A valine on a strand of the target, an archaeal aspartyl protease, lay at the heart of this binding site, offering both a nonpolar side chain to pack against and a backbone to hydrogen bond with. A 91-residue minibinder met the site with two helices and its N-terminal loop.

Target sequence: MGITKVKILIKNPETGVSRDVELIVDTGSVFTWINKDTLVSIDIKPRRVRQFKTIDGRMVMRSVGLITIKYEDYEGDVEVVFGESSDAEVLGVTALETLGLDVDPVSGKLKYVGHLAL

Starting binder: SNYRRRTKKEYYDDFVDSVIEFMDKSLRNGDDEGTLELLEFMLDNVIDVFRKEPEYLDRLARILEKALKKTSNKEIRKMIREALKKVKKYQ

In silico complex, binder last:
């Protein structure tokens, strides 16, 4: 599957302040990663630290917080990683599952497929 | 969203608690790599977040001093001393 980029509205769940971001859909990433300056611009505050393994195998620590994401009429709250400038900005699996979306390989857009029962 | 606004204190408490919890766990488990990665993150980010917050600087200093007593790893000890120096610089 080729690279799928999507425009996502991100919102501060406490204040409603929002902005658009472009993210690469990455079904190999559990978490959504957004540049820390973008998150700060809408006043998202870090809530925890987490350890992640980068694609080159090394371990890094990052802050995580909570955001609301919206794609068309689909909206939900997800954990977000405060990315450094070297980190890719990606829409992860938990965001897709929260919104009930998957990639439509024909259009390169997201389509509603329903929510995963766990 | 229908979340209530959290206070600065609530955010800072949760964040510092998470840092302390990770440090304690990595030391207990002998996870030297995890400890070094957390110390690097503290030097590059966490300590600066609290540069004007003496309560939280004190908490970070306490966990660093505790860690210094619990490890014999020379690289970890060196990084702890660097982190303590940076905390004291802001105090």
């Amino acid at each position: 599957m080729g690279i799928t980029k999507v425009k996502i509205l991100i919102k501060n769940p406490e204040t409603g302040v929002s902005r658009d971001v472009e993210l690469i859909v990455d079904t190999g990433s559990v978490f959504t990663w957004i540049n820390k300056d973008t998150l700060v611009s809408i006043d998202i505050k870090p809530r925890r630290v987490r350890q992640f393994k980068t694609i080159d195998g090394r371990m890094v620590m990052r802050s995580v917080g909570l955001i609301t994401i919206k794609y068309e009429d689909y909206e939900g709250d997800v954990e977000v990683v405060f990315g450094e400038s070297s980190d890719a900005e990606v829409l992860g699996v938990t965001a897709l599952e929260t919104l009930g979306l998957d990639v439509d390989p024909v259009s390169g857009k997201l389509k509603y497929v329903g929510h995963l029962a766990l | 969203s229908n979340y209530r606004r959290r206070t600065k204190k609530e955010y800072y408490d949760d964040f510092v608690d998470s840092v302390i919890e990770f440090m304690d766990k990595s030391l207990r488990n002998g996870d030297d790599e995890g400890t070094l990665e957390l110390l690097e993150f503290m030097l590059d980010n966490v300590i600066d977040v609290f540069r004007k917050e003496p309560e939280y600087l004190d908490r970070l200093a306490r966990i660093l001093e505790k860690a210094l007593k619990k490890t014999s790893n020379k690289e970890i000890r060196k990084m702890i001393r660097e982190a303590l120096k940076k905390v004291k610089k802001y105090q």

Every structure and outcome here was computed by structure prediction, and none was measured. Each variant was made from the working design, the best one so far, and compared with it.

## Variant 1: positions 3 and 41

The first variant combined Y to F at position 3 with F to H at position 41. The binder's Y3, in the loop, had rested on target P13, L66 and D77, and its F41, in helix 2, on target V49, M61 and R62. Predicted binding was greatly reduced, and the binder could not be placed reliably. A polar histidine probably suited the valine and methionine poorly, though neither swap was tested alone.

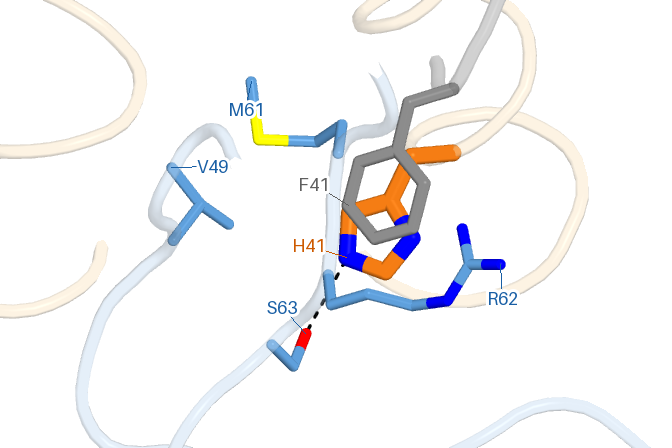
F to H at position 41, with the old side chain in gray, the new one in orange, and target V49, M61, R62 and S63 in blue. These views use one predicted model apiece and draw its polar contacts as dashes; the text goes by what most predictions agree on, which may be fewer bonds.

## Variant 2: position 33

E to H at position 33 replaced a helix 2 glutamate that only grazed target M59. Predicted binding was essentially unchanged, and the swap was not kept. Some contacts appeared elsewhere, but the histidine found no lasting partner, suggesting a peripheral position.

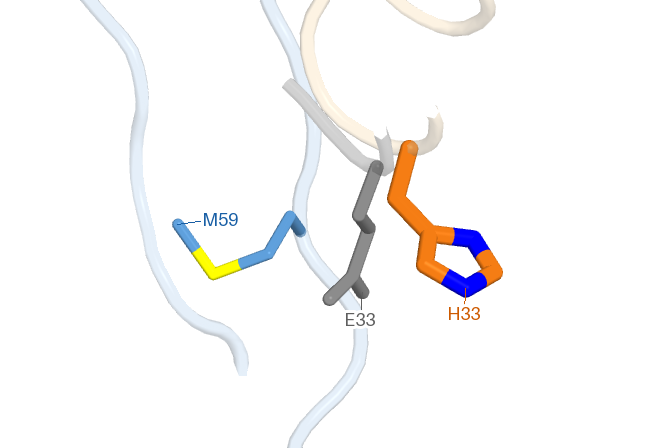
E to H at position 33, near target M59.

## Variant 3: position 11

Y to D at position 11 removed a helix 1 tyrosine that hydrogen bonded to target E14 and lay against E14, K45 and R47. The variant was predicted to bind about as well and was set aside. The aspartate lost target E14 but still touched K45 and formed a salt bridge with R47, which may have compensated for the missing ring.

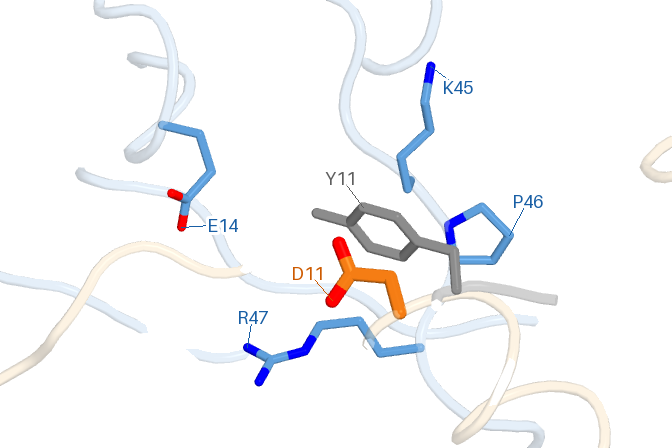
Y to D at position 11, with target E14, K45, P46 and R47.

## Variant 4: position 41

F to M at position 41 exchanged the ring covering target V49, M61 and R62 for a flexible chain. This was predicted to diminish binding sharply, and no dependable complex emerged. Methionine is also nonpolar, so the patch seemed to need the ring's broad, rigid shape as well as its hydrophobicity.

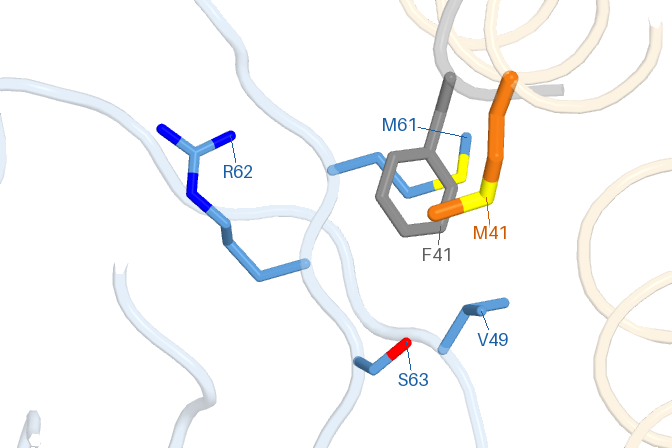
F to M at position 41, with target V49, M61, R62 and S63.

## Variant 5: positions 4 and 41

R to E at position 4 came with F to I at position 41. The loop arginine had barely reached target E14, whereas the phenylalanine sat on V49, M61 and R62. The pair was predicted to bind far worse, with no reliable placement. A branched isoleucine may have failed to cover the ring's footprint, but the charge reversal could also have contributed.

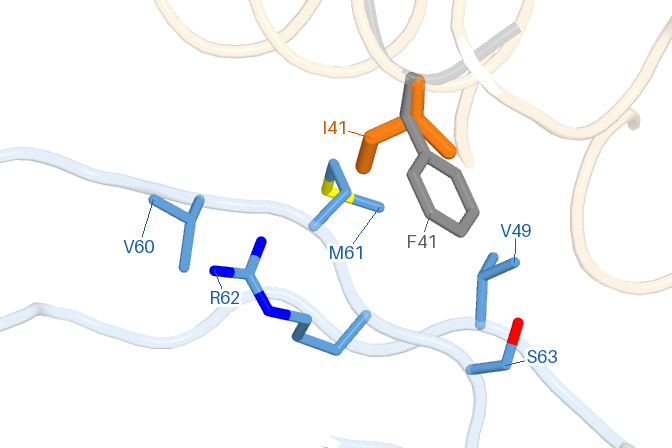
F to I at position 41, laid onto the working design's pose, with target V49, M61, R62 and S63.

## Variant 6: positions 4 and 21

Here R to E at position 4 was paired with E to R at position 21. Binder R4 had brushed target E14, and E21, in helix 1, had formed a salt bridge with target R48. Predicted binding was reduced, and the binding mode was uncertain. Each swap put a charge near a like charge on the target, so repulsion at either was plausible.

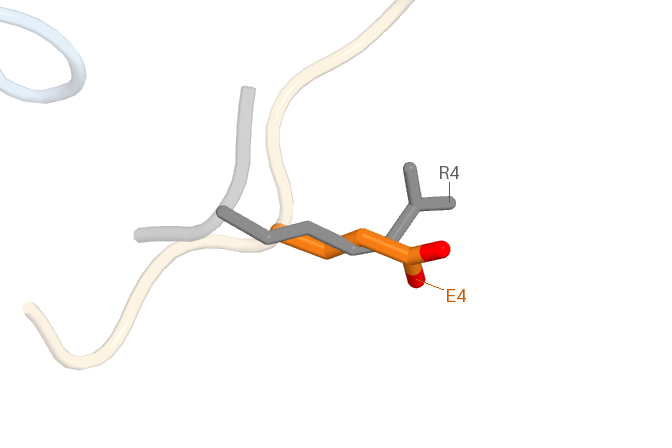
R to E at position 4, with no target residue close enough to be drawn.

## Variant 7: position 11

Y to E at position 11 again removed the tyrosine beside target E14, K45 and R47. This variant was predicted to bind more weakly and gave no trustworthy pose. Because aspartate had been tolerated, negative charge alone could not explain the loss. The longer side chain may have placed that charge less favorably.

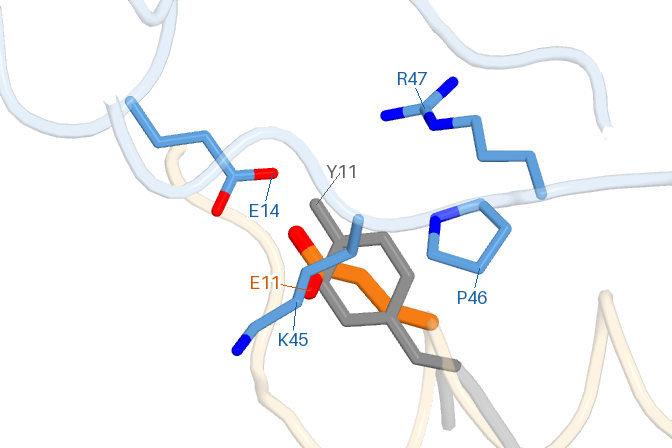
Y to E at position 11, with target E14, K45, P46 and R47.

## Variant 8: position 38

L to F at position 38 enlarged a helix 2 residue that had only skimmed target M61. Predicted binding fell steeply, leaving the complex poorly defined. So slight a contact did not explain the result, although the ring might have crowded the interface or the binder's own helices.

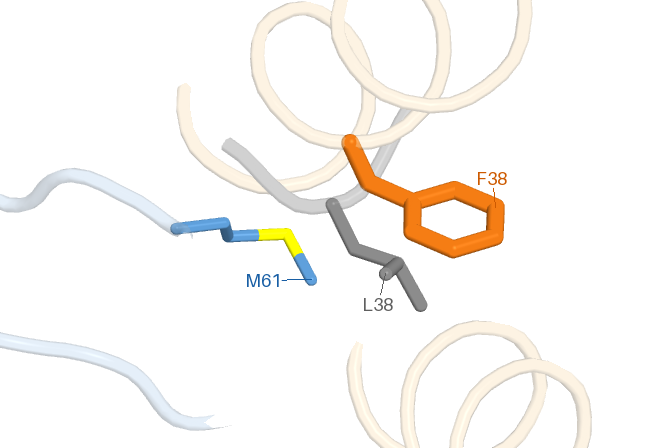
L to F at position 38, near target M61.

## Variant 9: position 49

V to Y at position 49 changed the binder's own V49, a helix 2 residue with no consistent target contact. The swap was predicted to boost binding greatly, and this became the working design. The tyrosine reached target P46, while binder R5, R6 and F15 gained hydrogen bonds involving the backbone. Aromatic rings pack well on proline, and the added reach probably steadied the wider interface.

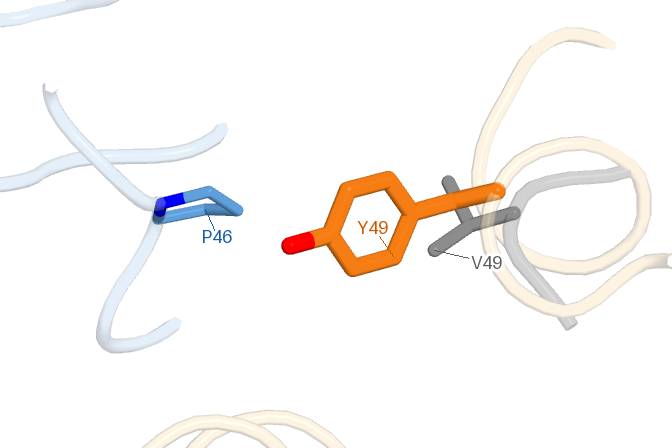
V to Y at binder position 49, with target P46.

## Variant 10: positions 3 and 5

Two loop swaps came together, Y to I at position 3 and R to K at position 5. The tyrosine had touched target P13, L66 and D77, and the arginine had lain against target E14 and hydrogen bonded to its backbone. Predicted binding was improved, and both were carried forward. The isoleucine kept P13 and L66, and the lysine kept E14 without the hydrogen bond. An aliphatic side chain may have suited the proline and leucine, but the contacts did not explain the gain or assign it to either swap.

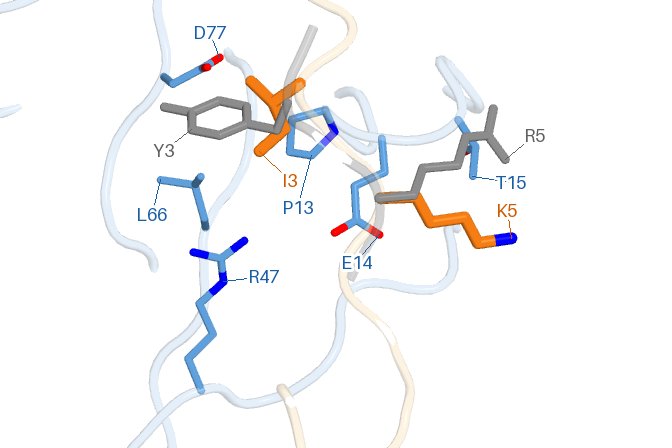
Y to I at position 3 and R to K at position 5, with target P13, E14, L66 and D77.

## Variant 11: positions 1 and 6

S to N at position 1 accompanied R to E at position 6, both in the loop. The serine had hydrogen bonded to target D77. The arginine had made a backbone hydrogen bond to target E14 and leaned on R47 despite their like charges. The variant was predicted to bind much more weakly. Binder E6 kept the backbone bond and, along with binder D14, gained a salt bridge to R47, but N1 held no steady contact and I3 left target P13. Loosening the loop's tip may have outweighed the better charge pairing.

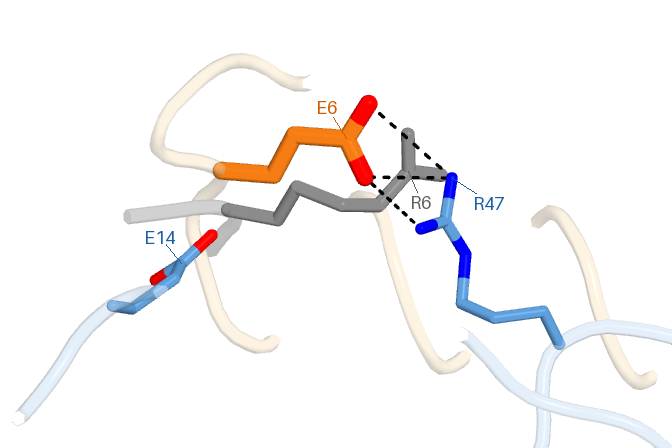
R to E at position 6, with target E14 and R47.

## Variant 12: position 22

F to I at position 22 replaced a helix 1 ring resting on target Q51 and M61. Predicted binding hardly moved, so the phenylalanine stayed. The isoleucine kept M61 and traded Q51 for target V49, which binder V19 no longer touched. Nonpolar bulk apparently sufficed here without a ring.

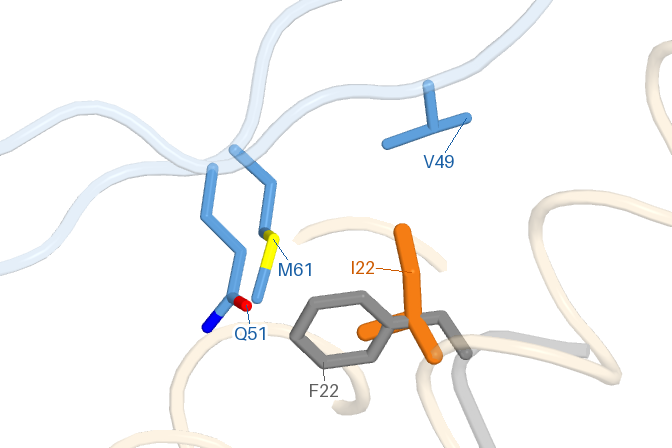
F to I at position 22, with target V49, Q51 and M61.

## Variant 13: position 41

F to I at position 41 was now made alone, where the ring contacted target V49, M61, R62 and S63. The variant was predicted to bind far worse and had no well-defined pose. Isoleucine was thus unfavorable by itself, even in the improved design, supporting the inference that this patch preferred a flat ring.

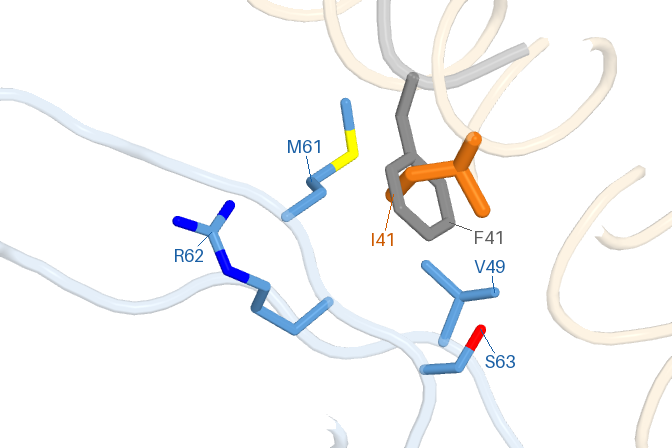
F to I at position 41, with target V49, M61, R62 and S63.

## Variant 14: position 15

F to Y at position 15 added a hydroxyl in helix 1. The phenylalanine had touched target P46, R47, R48, V49 and S63, with a backbone-to-backbone hydrogen bond to R47. The variant was predicted to bind more tightly and became the working design. Tyrosine preserved all those contacts and added a hydrogen bond to S63, the likely source of the gain.

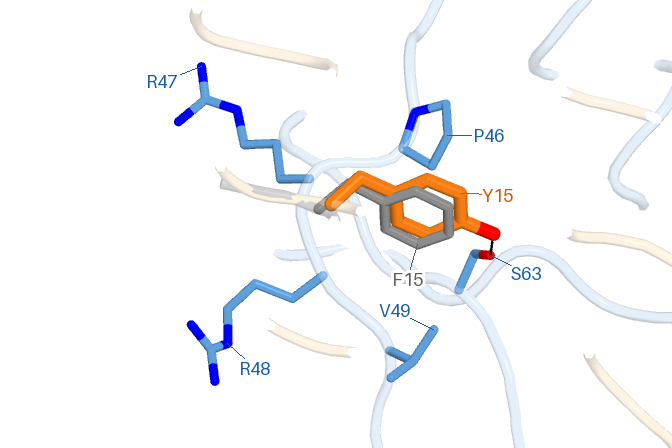
F to Y at position 15, with target P46, R47, R48, V49 and S63.

## Variant 15: positions 15 and 22

Y to E at position 15 was joined by F to H at position 22. The tyrosine had spanned target P46 through V49 and bonded to S63, while the phenylalanine had covered Q51 and M61. Together the swaps were predicted to diminish binding severely. The glutamate hydrogen bonded to S63 and the R48 backbone but packed only against P46. The histidine touched target V49 and M61 and bonded to the V49 backbone. Polar contacts seemingly could not replace nonpolar packing, though each swap's share was unknown.

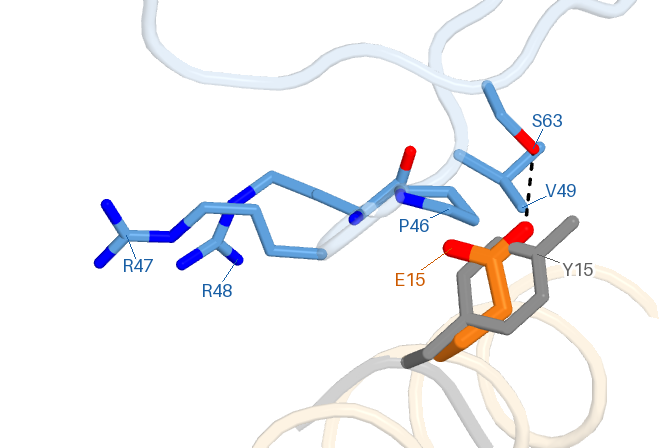
Y to E at position 15, with target P46, R47, R48, V49 and S63.

## Variant 16: position 18

S to W at position 18 replaced a helix 1 serine that sat against target R48 and hydrogen bonded to the backbone of target V49. Predicted binding was much reduced. Tryptophan reached target V49 and M61, but the serine's bond vanished, as did the backbone bond between binder Y15 and target R47. The large ring probably pushed the helix off the strand.

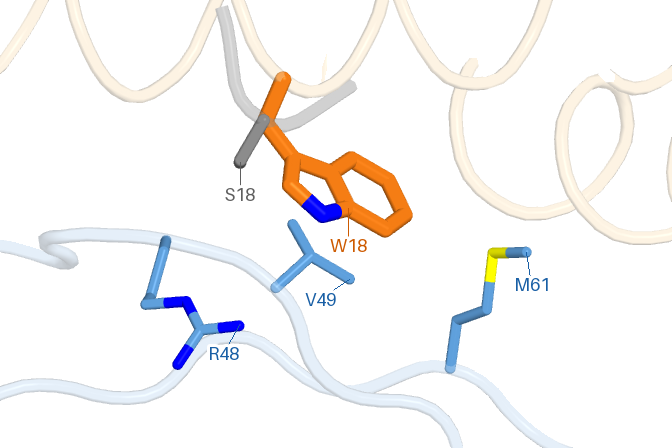
S to W at position 18, with target R48, V49 and M61.

## Variant 17: position 18

S to L at position 18 exchanged the same serine, beside target R48 and V49, for a medium-sized nonpolar residue. It too was predicted to bind far worse, and no convincing pose resulted. Both replacements added bulk and removed the hydroxyl, so size, hydrogen bonding or both may have mattered.

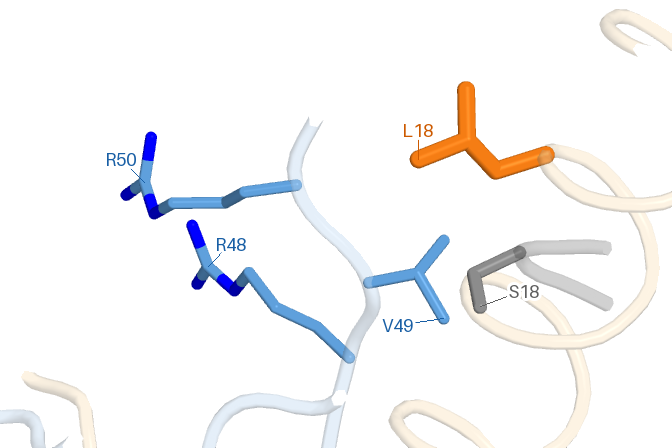
S to L at position 18, with target R48, V49 and R50.

## Variant 18: positions 19 and 41

V to M at position 19 came with F to V at position 41. Binder V19, in helix 1, had touched target V49, and F41 had covered target V49, M61, R62 and S63. The combination was predicted to bind worse. The methionine retained its contact, but the new valine reached only M61, and binder Y15 lost target V49. Binder N45 gained a hydrogen bond to target E84. Reduced coverage at position 41 was the likelier cause, though it was not isolated.

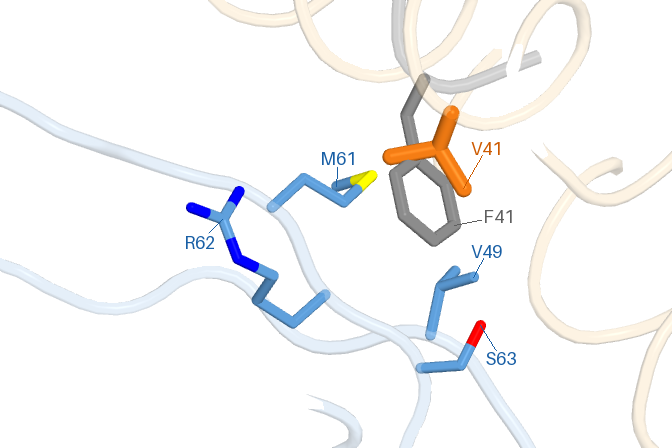
F to V at position 41, with target V49, M61, R62 and S63.

## Variant 19: positions 21 and 45

This variant carried E to R at position 21 and N to R at position 45. The glutamate now only brushed target R48, and the helix 2 asparagine hydrogen bonded to target K36. Predicted binding was strongly reduced. Binder R21 had no stable partner, R45 formed a salt bridge with target E84 but lay near the positive K36, and I3 lost target P13. Extra positive charge beside basic residues may have been costly at either position.

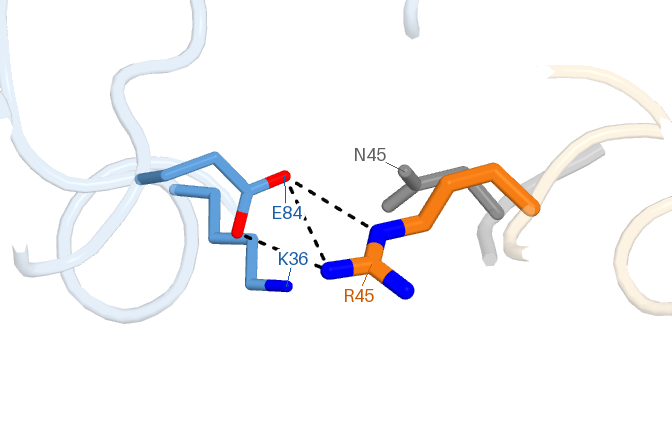
N to R at position 45, with target K36 and E84.

## What the predictions favored

The best design was variant 14, predicted to bind far better than the start. It carried Y to I at position 3, R to K at position 5, F to Y at position 15 and V to Y at position 49.

Final binder: SNIRKRTKKEYYDDYVDSVIEFMDKSLRNGDDEGTLELLEFMLDNVIDYFRKEPEYLDRLARILEKALKKTSNKEIRKMIREALKKVKKYQ

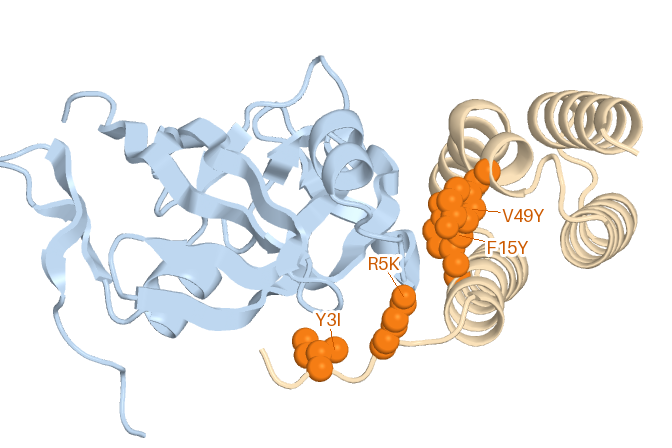
The whole final complex, with the target in pale blue, the binder in pale orange, and side chains that differ from the start as orange spheres.

The predictions favored an interface built on aromatic binder residues: phenylalanine at 41 over target V49 and M61, tyrosine at 49 on target P46, and tyrosine at 15 along target P46 through V49, bonded to S63. They also favored a small hydrogen-bonding serine at 18 against the target's backbone. Position 22 accepted either phenylalanine or isoleucine, and position 11 tyrosine or aspartate. In the loop, isoleucine at 3 and lysine at 5 were preferred as a pair, with S1 and R6 retained.

The predictions disfavored giving up the phenyl ring at 41, adding bulk at 18 or 38, and placing glutamate at 11. Paired swaps also argued against making 15 and 22 more polar, or putting arginines near target R48 and K36. A new salt bridge never brought better predicted binding here, whereas nonpolar reach and a hydrogen bond added to intact packing both did.